Mutating a minibinder against a Vibrionaceae transcriptional regulator

The target was a helix-turn-helix transcriptional regulator from Vibrionaceae, possibly just one domain of it.

Target sequence: MNKKPNKKTLSINTGWYKLLKQSAEHLGIEYIDPELVKSDVVFNALDVRSVRNFQRYLTEQEKDPIVSLTAAKFVNPLSFGHFSLCLWTAPNLLTLLTTACDYSKSLGSPIKLHFKMTLKGDAEIYVIQHEPYDKETVITQLGINLFISTIIEIINKTCNYAIASHIMLPSWPFSETDKKWIENETNCKVHIGSTMRKIIIERKYLYIELKDRDHDVYTTSLNALRQQVIDLESNDIRLLVYNYLDKQNNLIDVNGTDIASYLGISFRTLNRRLAEAETSYRSILQEYRLEKALNLLNNDKINMAEIAFRLGFSDLSTFSRAFKRWTGECPSKLNINNYHPNL

Starting binder: MNKSEVRAMLLKIVAIVAAFFSDIDEEFLEEVKEALGLDDEQLERFKELYKKAIKGDADSREELADFLAEVLGDDHEDNFERFMKFLQELN

A model of the two together, with the target as the first chain:
């Protein structure tokens, strides 16, 4: 048994485990403390599955929204290292939100944040699954609740006064009492029935200066955060494939052999490394197509046939069937500009 | 960053994060001792400065930042990363 590569299959920021542990202790939930892998030069020491399993265990002892909200209450400027310190010291809320979205990969989760401004100037933070296929638990309502609650709590702790946030979710598998409890504790409004998961912050709040803003700390932490993301991408075969896809004008002729050539490895080596990461080229491509489809659908000026072409589909019908398979909705029914919540 | 810039940065960071420092117990102190490579005298000084810093005194937070900067030594870029890792463990 020789030395292993330093590559991790699925990494996650250790801050998530610490928040869940604090929540369990606060709620009086007994748990077996899995020993944390000592972190040497990697800021993420835990596999995402161990954090998900811990969250599932805690949820079985308590109702899920309570565990996730309680965990979020412990967030502080150090919870996620440079990521949280950057957010805490940003000059204003807009910069906090854009920084969180630009560097959400540093959290090491399968969730990606995408920032968009509406025509009215409101901020929308889309919460998108990165993981290509984990039909068990990879992006569950439990994980979404923890993630969103933590972001909202960071906003609440960094601003001088209450920010009314809106959360849009496709469904809510918990009680109406739980929903109201979360709304009261976070000062947010939860809207059920949306196609996409997102957080909405009204324009009037975006330029509020944060109470702990500090240009030097923000800039220094941001530079360190950039380097951490670069290192993650260099060591993660999934992100290397994703970055290659991002460089293409369209996906019509993109295939795994071209990606392997670009990365300087054989196609067999690419497939092996993807399998070690519990994914495949096909799964990553489908996840990427969905993300890009959602982004392009936010633009009224791009017709459906052009979207299908950019994503490498032979025609609109093929795209529409794939999109419906992925989301449960036809693309024509998903008019993002008509989807703005009545705020 | 040079050494002076690292020290100034540590002062600013401690001022921001000290309000979130937890009470200490024996397990926490052993983690600090190992993480920072402290001898017993340095650990006792850390304990005193930490207790004062969580009470909100600005001078005590400055003293804690100075202590940490001295303990982390002269490798100023590695010192900043060691400090960030250490502070995350304090949480």
């Amino acid at each position: 048994m020789n030395k292993k590569p330093n590559k991790k299959t699925l990494s996650i920021n250790t801050g998530w485990y610490k928040l869940l542990k604090q929540s369990a202790e606060h709620l009086g939930i007994e748990y077996i403390d899995p020993e944390l892998v000592k972190s040497d030069v990697v800021f993420n020491a835990l596999d995402v599955r161990s954090v998900r399993n811990f969250q599932r265990y805690l949820t079985e002892q308590e109702k899920d929204p309570i565990v996730s909200l309680t965990a979020a209450k412990f967030v502080n400027p150090l919870s996620f290292g440079h990521f949280s310190l950057c957010l805490w010291t940003a000059p204003n809320l807009l910069t906090l939100l854009t920084t969180a979205c630009d560097y959400s990969k540093s959290l090491g989760s399968p969730i990606k944040l995408h920032f968009k401004m509406t025509l009215k100037g409101d901020a929308e933070i889309y919460v998108i699954q990165h993981e290509p296929y984990d039909k068990e638990t990879v992006i569950t309502q439990l994980g979404i609740n923890l993630f969103i609650s933590t972001i909202i709590e960071i906003i609440n702790k960094t601003c001088n006064y209450a920010i009314a946030s809106h959360i849009m979710l496709p469904s809510w598998p918990f009680s109406e009492t739980d929903k109201k409890w979360i709304e009261n504790e976070t000062n947010c409004k939860v809207h059920i029935g949306s196609t996409m998961r997102k957080i909405i912050i009204e324009r009037k709040y975006l330029y509020i200066e944060l109470k702990d803003r500090d240009h030097d700390v923000y800039t220094t932490s941001l530079n360190a955060l950039r380097q951490q993301v670069i290192d993650l991408e260099s060591n993660d075969i999934r992100l290397l494939v994703y970055n290659y896809l991002d460089k293409q004008n369209n996906l019509i002729d993109v295939n795994g052999t071209d990606i392997a050539s670009y990365l300087g490895i054989s196609f067999r080596t690419l497939n092996r490394r993807l399998a070690e990461a519990e994914t495949s080229y096909r799964s990553i491509l489908q996840e990427y197509r969905l993300e890009k489809a959602l982004n392009l659908l936010n633009n009224d000026k791009i017709n459906m046939a052009e979207i299908a072409f950019r994503l490498g589909f032979s025609d609109l019908s093929t795209f529409s069937r794939a999109f419906k398979r992925w989301t449960g909705e036809c693309p024509s029914k998903l008019n993002i500009n008509n989807y703005h919540p009545n705020l | 960053m040079n050494k002076s810039e690292v020290r100034a940065m540590l002062l600013k960071i401690v001022a921001i994060v000290a309000a979130f420092f937890s009470d200490i117990d024996e397990e926490f102190l052993e983690e600090v001792k190992e993480a920072l490579g402290l001898d017993d005298e340095q650990l006792e000084r850390f304990k005193e400065l930490y207790k004062k810093a969580i009470k909100g005194d600005a001078d005590s937070r400055e003293e804690l930042a100075d202590f940490l900067a001295e303990v982390l030594g002269d490798d100023h870029e590695d010192n900043f990363e060691r400090f960030m890792k250490f502070l995350q463990e304090l949480n």

Every structure and effect on binding described here was computed, not measured.

The first variant was Ile16→Phe + Leu87→Met. In the starting binder, our initial baseline, Ile16 rested on the target's Pro77 and Leu87 on its Leu78. The predicted effect was negative. No reliable pose emerged, so neither mutation could be singled out.

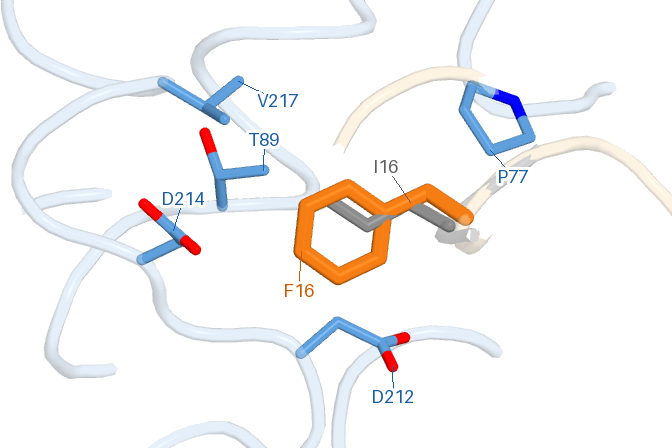
Ile16→Phe near target Pro77, Thr89 and Asp212, with the old side chain gray, the new one orange and target residues blue. Each close-up shows one of several predicted models, with close polar atoms joined by dashes; the text counts only contacts that most of the models share.

Glu5→Gln + Ala15→Ser changed two first-helix residues with no steady target contact. This variant was more likely to bind, by the model, and became the baseline. Neither new residue reached the target, but the binder's Lys12 and Ile16 now met target Asp212, while Lys12 lost its salt bridges to target Asp214 and Asp216. Any benefit was presumably indirect.

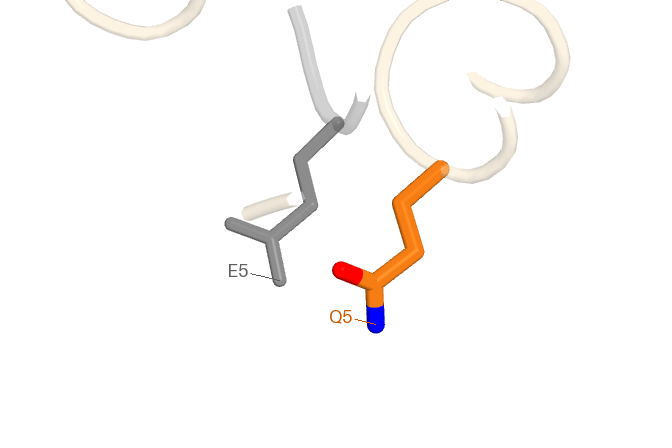
Glu5→Gln, with no target residue close enough to draw.

In Met1→Thr + Phe80→Ser, the old methionine only grazed target Thr220, while the phenylalanine lay against target His82 and Thr220. The predicted effect was strongly negative, with no dependable pose. Losing the aromatic ring was the likelier cause, since serine could hardly fill its space.

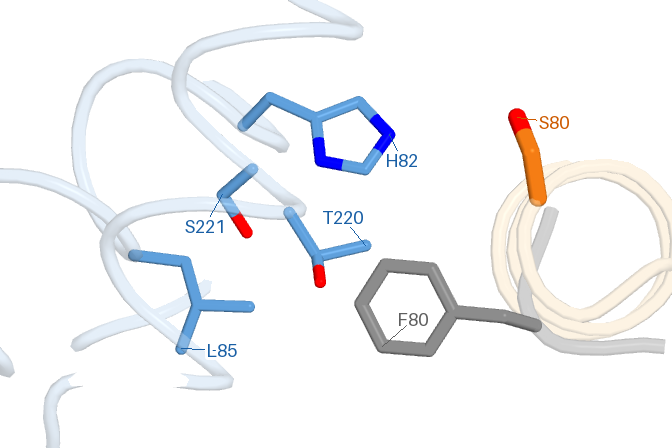
Phe80→Ser laid onto the earlier pose, beside target His82, Leu85, Thr220 and Ser221.

Next came Met84→Val + Glu89→Phe. Met84 touched the target's Leu78, His82 and Leu85, and Glu89 just brushed its Lys18. The model rated binding more likely, and both mutations joined the baseline. Val84 kept only His82 and Phe89 had no steady partner, but the binder's Gln88 now lay against target Leu78 and hydrogen-bonded to its backbone. The shorter valine may have made room for it.

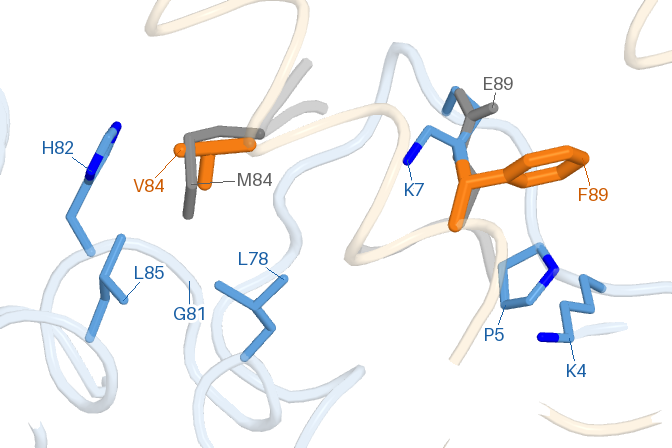
Met84→Val + Glu89→Phe, with target residues including Lys7, Leu78, His82 and Leu85.

Ile16→Phe + Phe20→Trp enlarged residues that sat on target Pro77, with Ile16 also touching Asp212 and Phe20 touching Asn76. The predicted effect was neutral, and the baseline stayed. In a shifted pose, Phe16 added target Leu85, Trp88 and Thr89 short of a steady contact with the last, and Trp20 kept the old partners, but the binder's Val17 left Pro77. Gains and losses may have cancelled. That Phe16 was tolerated here cast some suspicion on Met87 in the first variant.

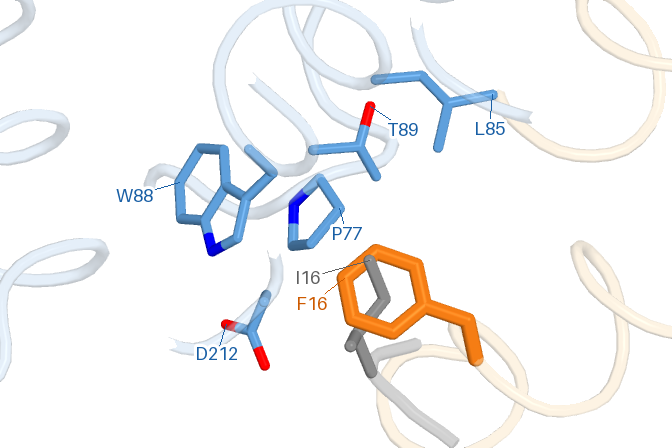
Ile16→Phe among target Pro77, Leu85, Trp88, Thr89 and Asp212.

Asp25→Leu + Lys85→Arg replaced two binder residues that had no regular partner on the target. By the model, binding became much less likely, and both were dropped. Arg85 only skimmed target Phe43, while the binder's Gln88 lost its hold on target Leu78. The contacts did not reveal which mutation was responsible.

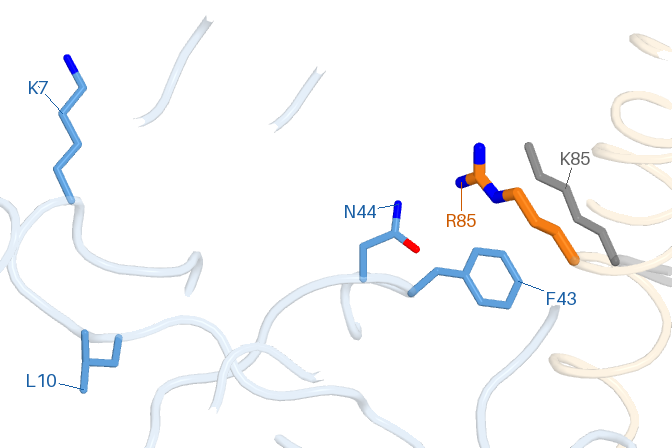
Lys85→Arg near target Lys7, Leu10, Phe43 and Asn44.

With Glu81→Asp + Phe89→Trp, the outgoing glutamate touched and hydrogen-bonded to target His82, whereas Phe89 made no lasting contact. The predicted effect was positive, making this the new baseline. Asp81 kept the hydrogen bond and Trp89 stayed off the target. The binder's Val84 gained target Leu85, and its Asn91 regained a hydrogen bond to target Asn76. A shorter acid may have let the helix settle closer, though the two mutations were not tested apart.

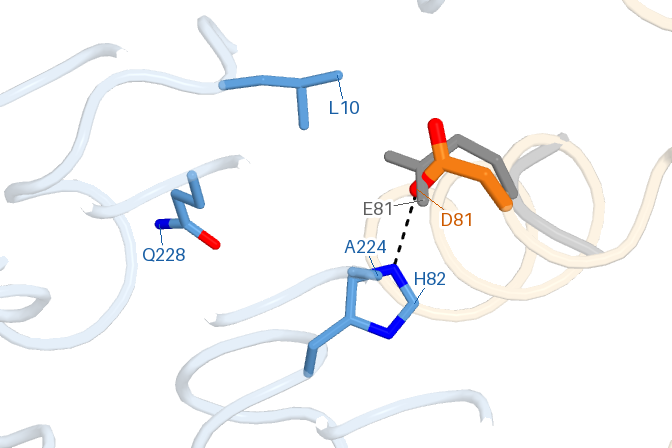
Glu81→Asp with target Leu10, His82, Ala224 and Gln228.

Ile16→Phe + Phe20→Trp was then tried on this baseline, where Ile16 still touched target Pro77 and Asp212, and Phe20 reached Lys157 as well as Asn76 and Pro77. The variant was less likely to bind, by the model, and was set aside. Phe16 spread onto target Leu85, Trp88 and Thr89, but Trp20 missed Lys157 and the binder's Val17 again left Pro77. Two larger rings may have crowded this patch.

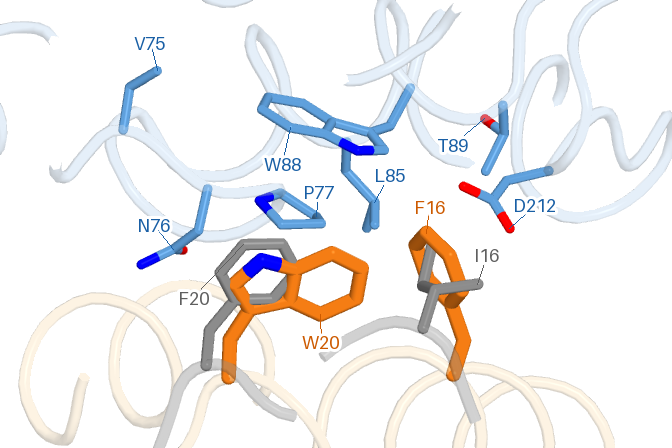
Ile16→Phe + Phe20→Trp, with target residues including Asn76, Pro77, Trp88 and Asp212.

Phe20→Tyr + Arg82→Trp altered that same phenylalanine and an arginine with no stable target contact. Predicted binding was about the same, so neither was kept. The pose moved, and Tyr20 held target Asn76 and Pro77 but not Lys157, suggesting that contact was dispensable. Trp82 met target Lys7, Leu10 and the Lys8 backbone, for no net gain.

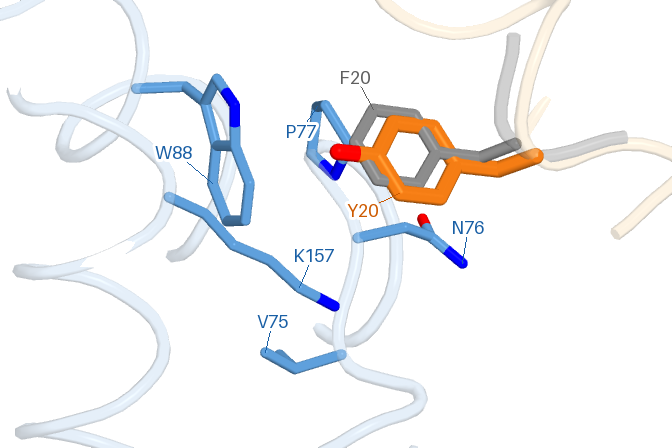
Phe20→Tyr beside target Val75, Asn76, Pro77, Trp88 and Lys157.

In Glu31→Tyr + Phe80→Trp, Glu31 had been clear of the target, while Phe80 nestled against its His82, Thr220 and Ser221. The model made binding far less likely, and the baseline stood. Tyr31 found target Val42. Trp80 touched Val217 and Thr220 and hydrogen-bonded to Ser221 but left His82, perhaps because the double ring fitted poorly.

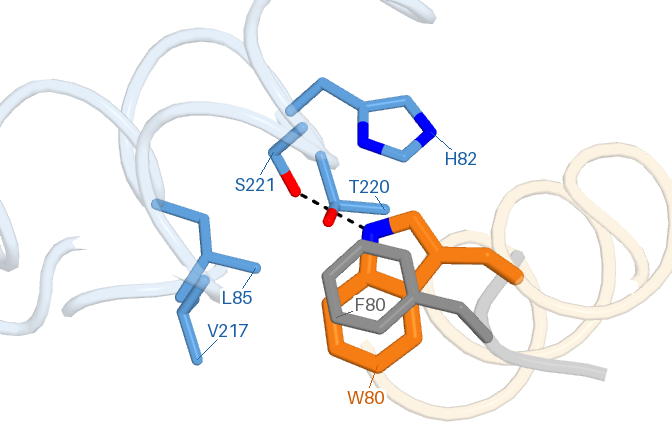
Phe80→Trp among target His82, Leu85, Val217, Thr220 and Ser221.

Ile16→Asn + Leu87→Glu swapped the isoleucine on target Pro77 and Asp212 and the leucine on target Leu78. A large negative effect was predicted, and the model could not place the binder with confidence. Polar groups are costly to bury against proline and leucine, so either mutation could have hurt.

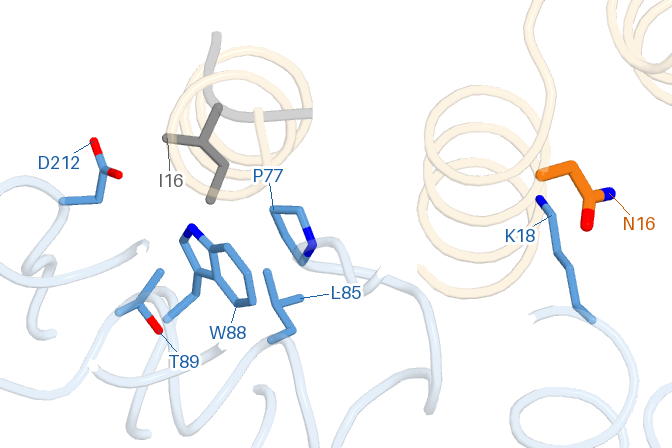
Ile16→Asn laid onto the earlier pose, near target residues including Pro77, Trp88 and Asp212.

Phe80→Trp + Val84→Leu enlarged two neighbors on target His82, with Phe80 also touching Thr220 and Ser221, and Val84 touching Leu85. This variant was much less likely to bind, by the model. The only lost partner was Ser221, so the contacts explained little. Trp80 had now appeared in two poor variants, hinting that it was too bulky.

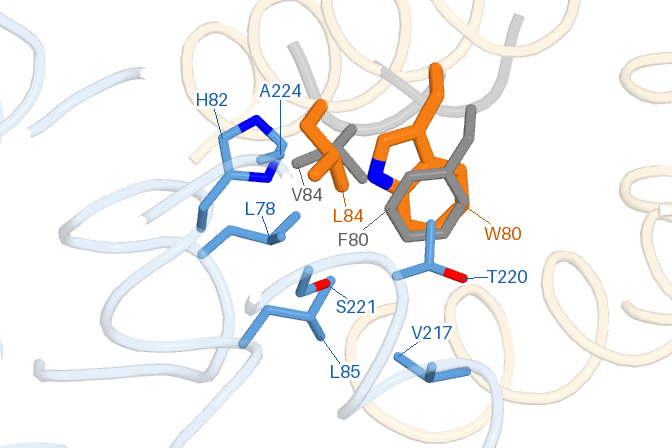
Phe80→Trp + Val84→Leu, with target residues including His82, Leu85, Thr220 and Ser221.

Ile13→Tyr + Glu34→Gln changed an isoleucine lying on target Leu85 and Val217, plus a glutamate outside the interface. The prediction hardly moved, and the baseline was retained. Tyr13 kept only Leu85, and in the altered pose the binder's Phe80 also reached that leucine, which may have compensated.

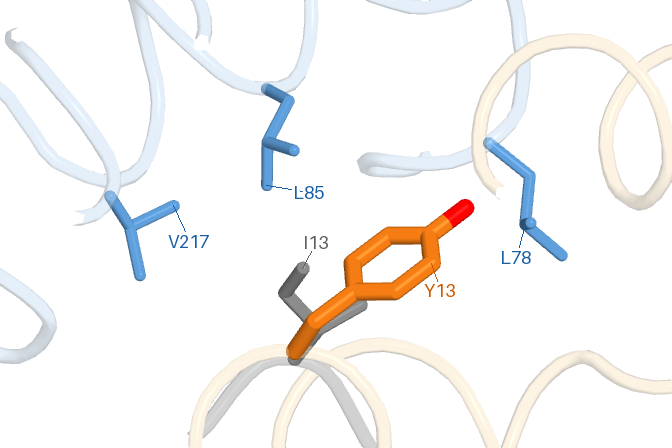
Ile13→Tyr near target Leu78, Leu85 and Val217.

Ile13→Glu + Phe80→Ile replaced the same isoleucine along with the ring on target His82, Thr220 and Ser221. The predicted effect was sharply negative, and no trustworthy pose was found. A charge facing target Leu85 and Val217 was a plausible cause, as was the loss of the flat ring.

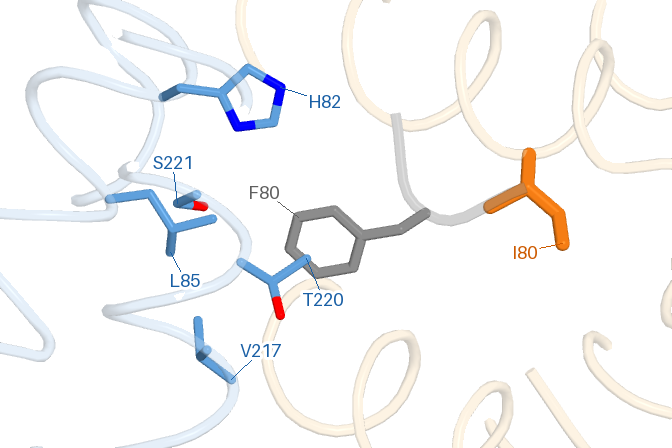
Phe80→Ile laid onto the earlier pose, among target His82, Leu85, Val217, Thr220 and Ser221.

Then came Met9→Leu + Ala35→Leu. Met9 lay across target Asp216, Val217 and Thr220, and Ala35 had no steady contact. Binding was far less likely, by the model. Leu9 kept the same partners and Leu35 gained none, but the pose shifted, and the binder's Lys12 traded target Asp212 for salt bridges to Asp214 and Asp216. Branched leucine may have fitted worse than flexible methionine, or Leu35 may have disturbed the binder's fold.

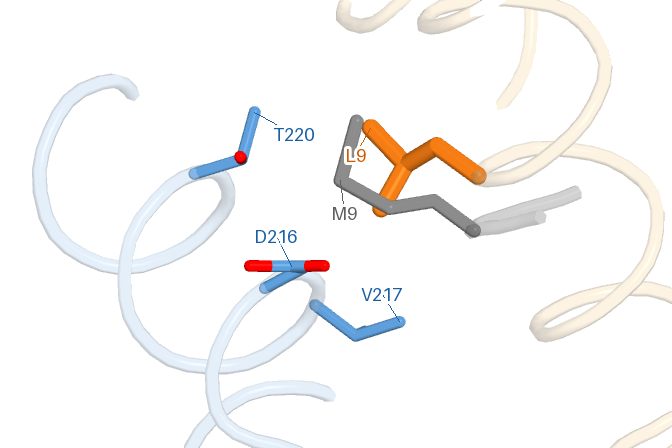
Met9→Leu against target Asp216, Val217 and Thr220.

In Lys12→Glu + Glu31→Ser, the lysine had rested on target Asp212, Asp214 and Val217, while Glu31 stood apart. The model predicted a strongly negative effect. Glu12 lost Asp212 and put its negative charge close to Asp214, so repulsion was the natural reading, although Ser31 could not be excluded.

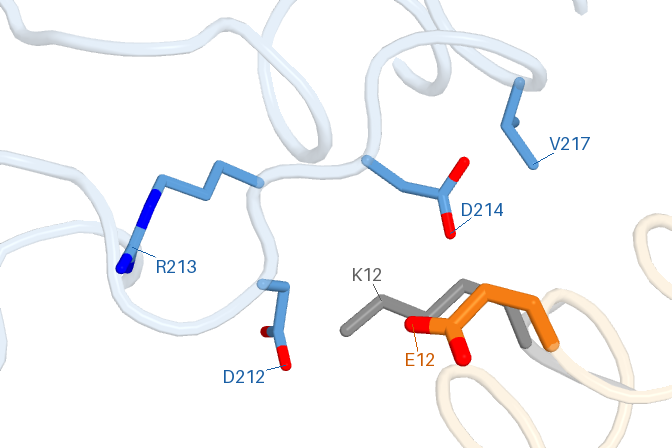
Lys12→Glu beside target Asp212, Arg213, Asp214 and Val217.

Ala35→Val + Val84→Met changed the noncontacting alanine and the valine on target His82 and Leu85. The predicted effect was negative, and the pair was discarded. Met84 kept both partners, but the binder's Gln88 no longer lay against target Leu78. This fitted the idea that a longer residue at 84 displaced Gln88, though Val35 may have contributed.

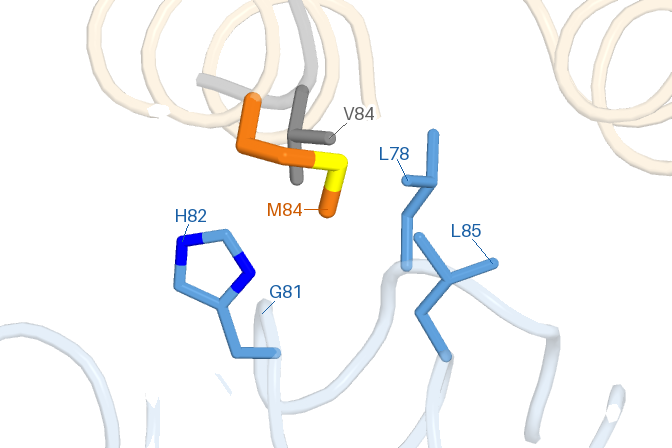
Val84→Met with target Leu78, Gly81, His82 and Leu85.

The best design thus carried Glu5→Gln + Ala15→Ser + Glu81→Asp + Met84→Val + Glu89→Trp. By the model, it was far more likely to bind than the starting design, and its interface was confidently predicted.

Final binder: MNKSQVRAMLLKIVSIVAAFFSDIDEEFLEEVKEALGLDDEQLERFKELYKKAIKGDADSREELADFLAEVLGDDHEDNFDRFVKFLQWLN

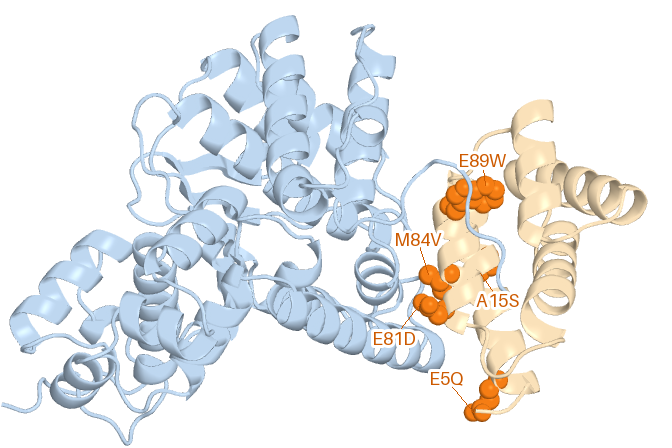
The final complex, with the target pale blue, the binder pale orange and side chains that differ from the start as orange spheres.

The predictions favored a mostly hydrophobic face built from the binder's first and fifth helices. On the first, Met9 and Ile13 covered target Val217, while Ile16, Val17 and Phe20 gathered around target Pro77. Positively charged Lys12 suited the target's acidic Asp212 and Asp214. On the fifth, the favored set around target His82 was phenylalanine at 80, a short hydrogen-bonding acid at 81 and a compact valine at 84. Leu87 and Gln88 covered target Leu78, and the terminal Asn91 hydrogen-bonded to target Lys18 and Asn76.

The model disfavored variants with an acid at binder position 12, 13 or 87, asparagine at 16, or any tested replacement for Phe80. Larger residues at 13, 16 and 20 brought no predicted gain, and those at 84 fared worse than valine. Mutations always came in pairs, so these preferences remain inferences, and even positions away from the interface could not be assumed safe to change.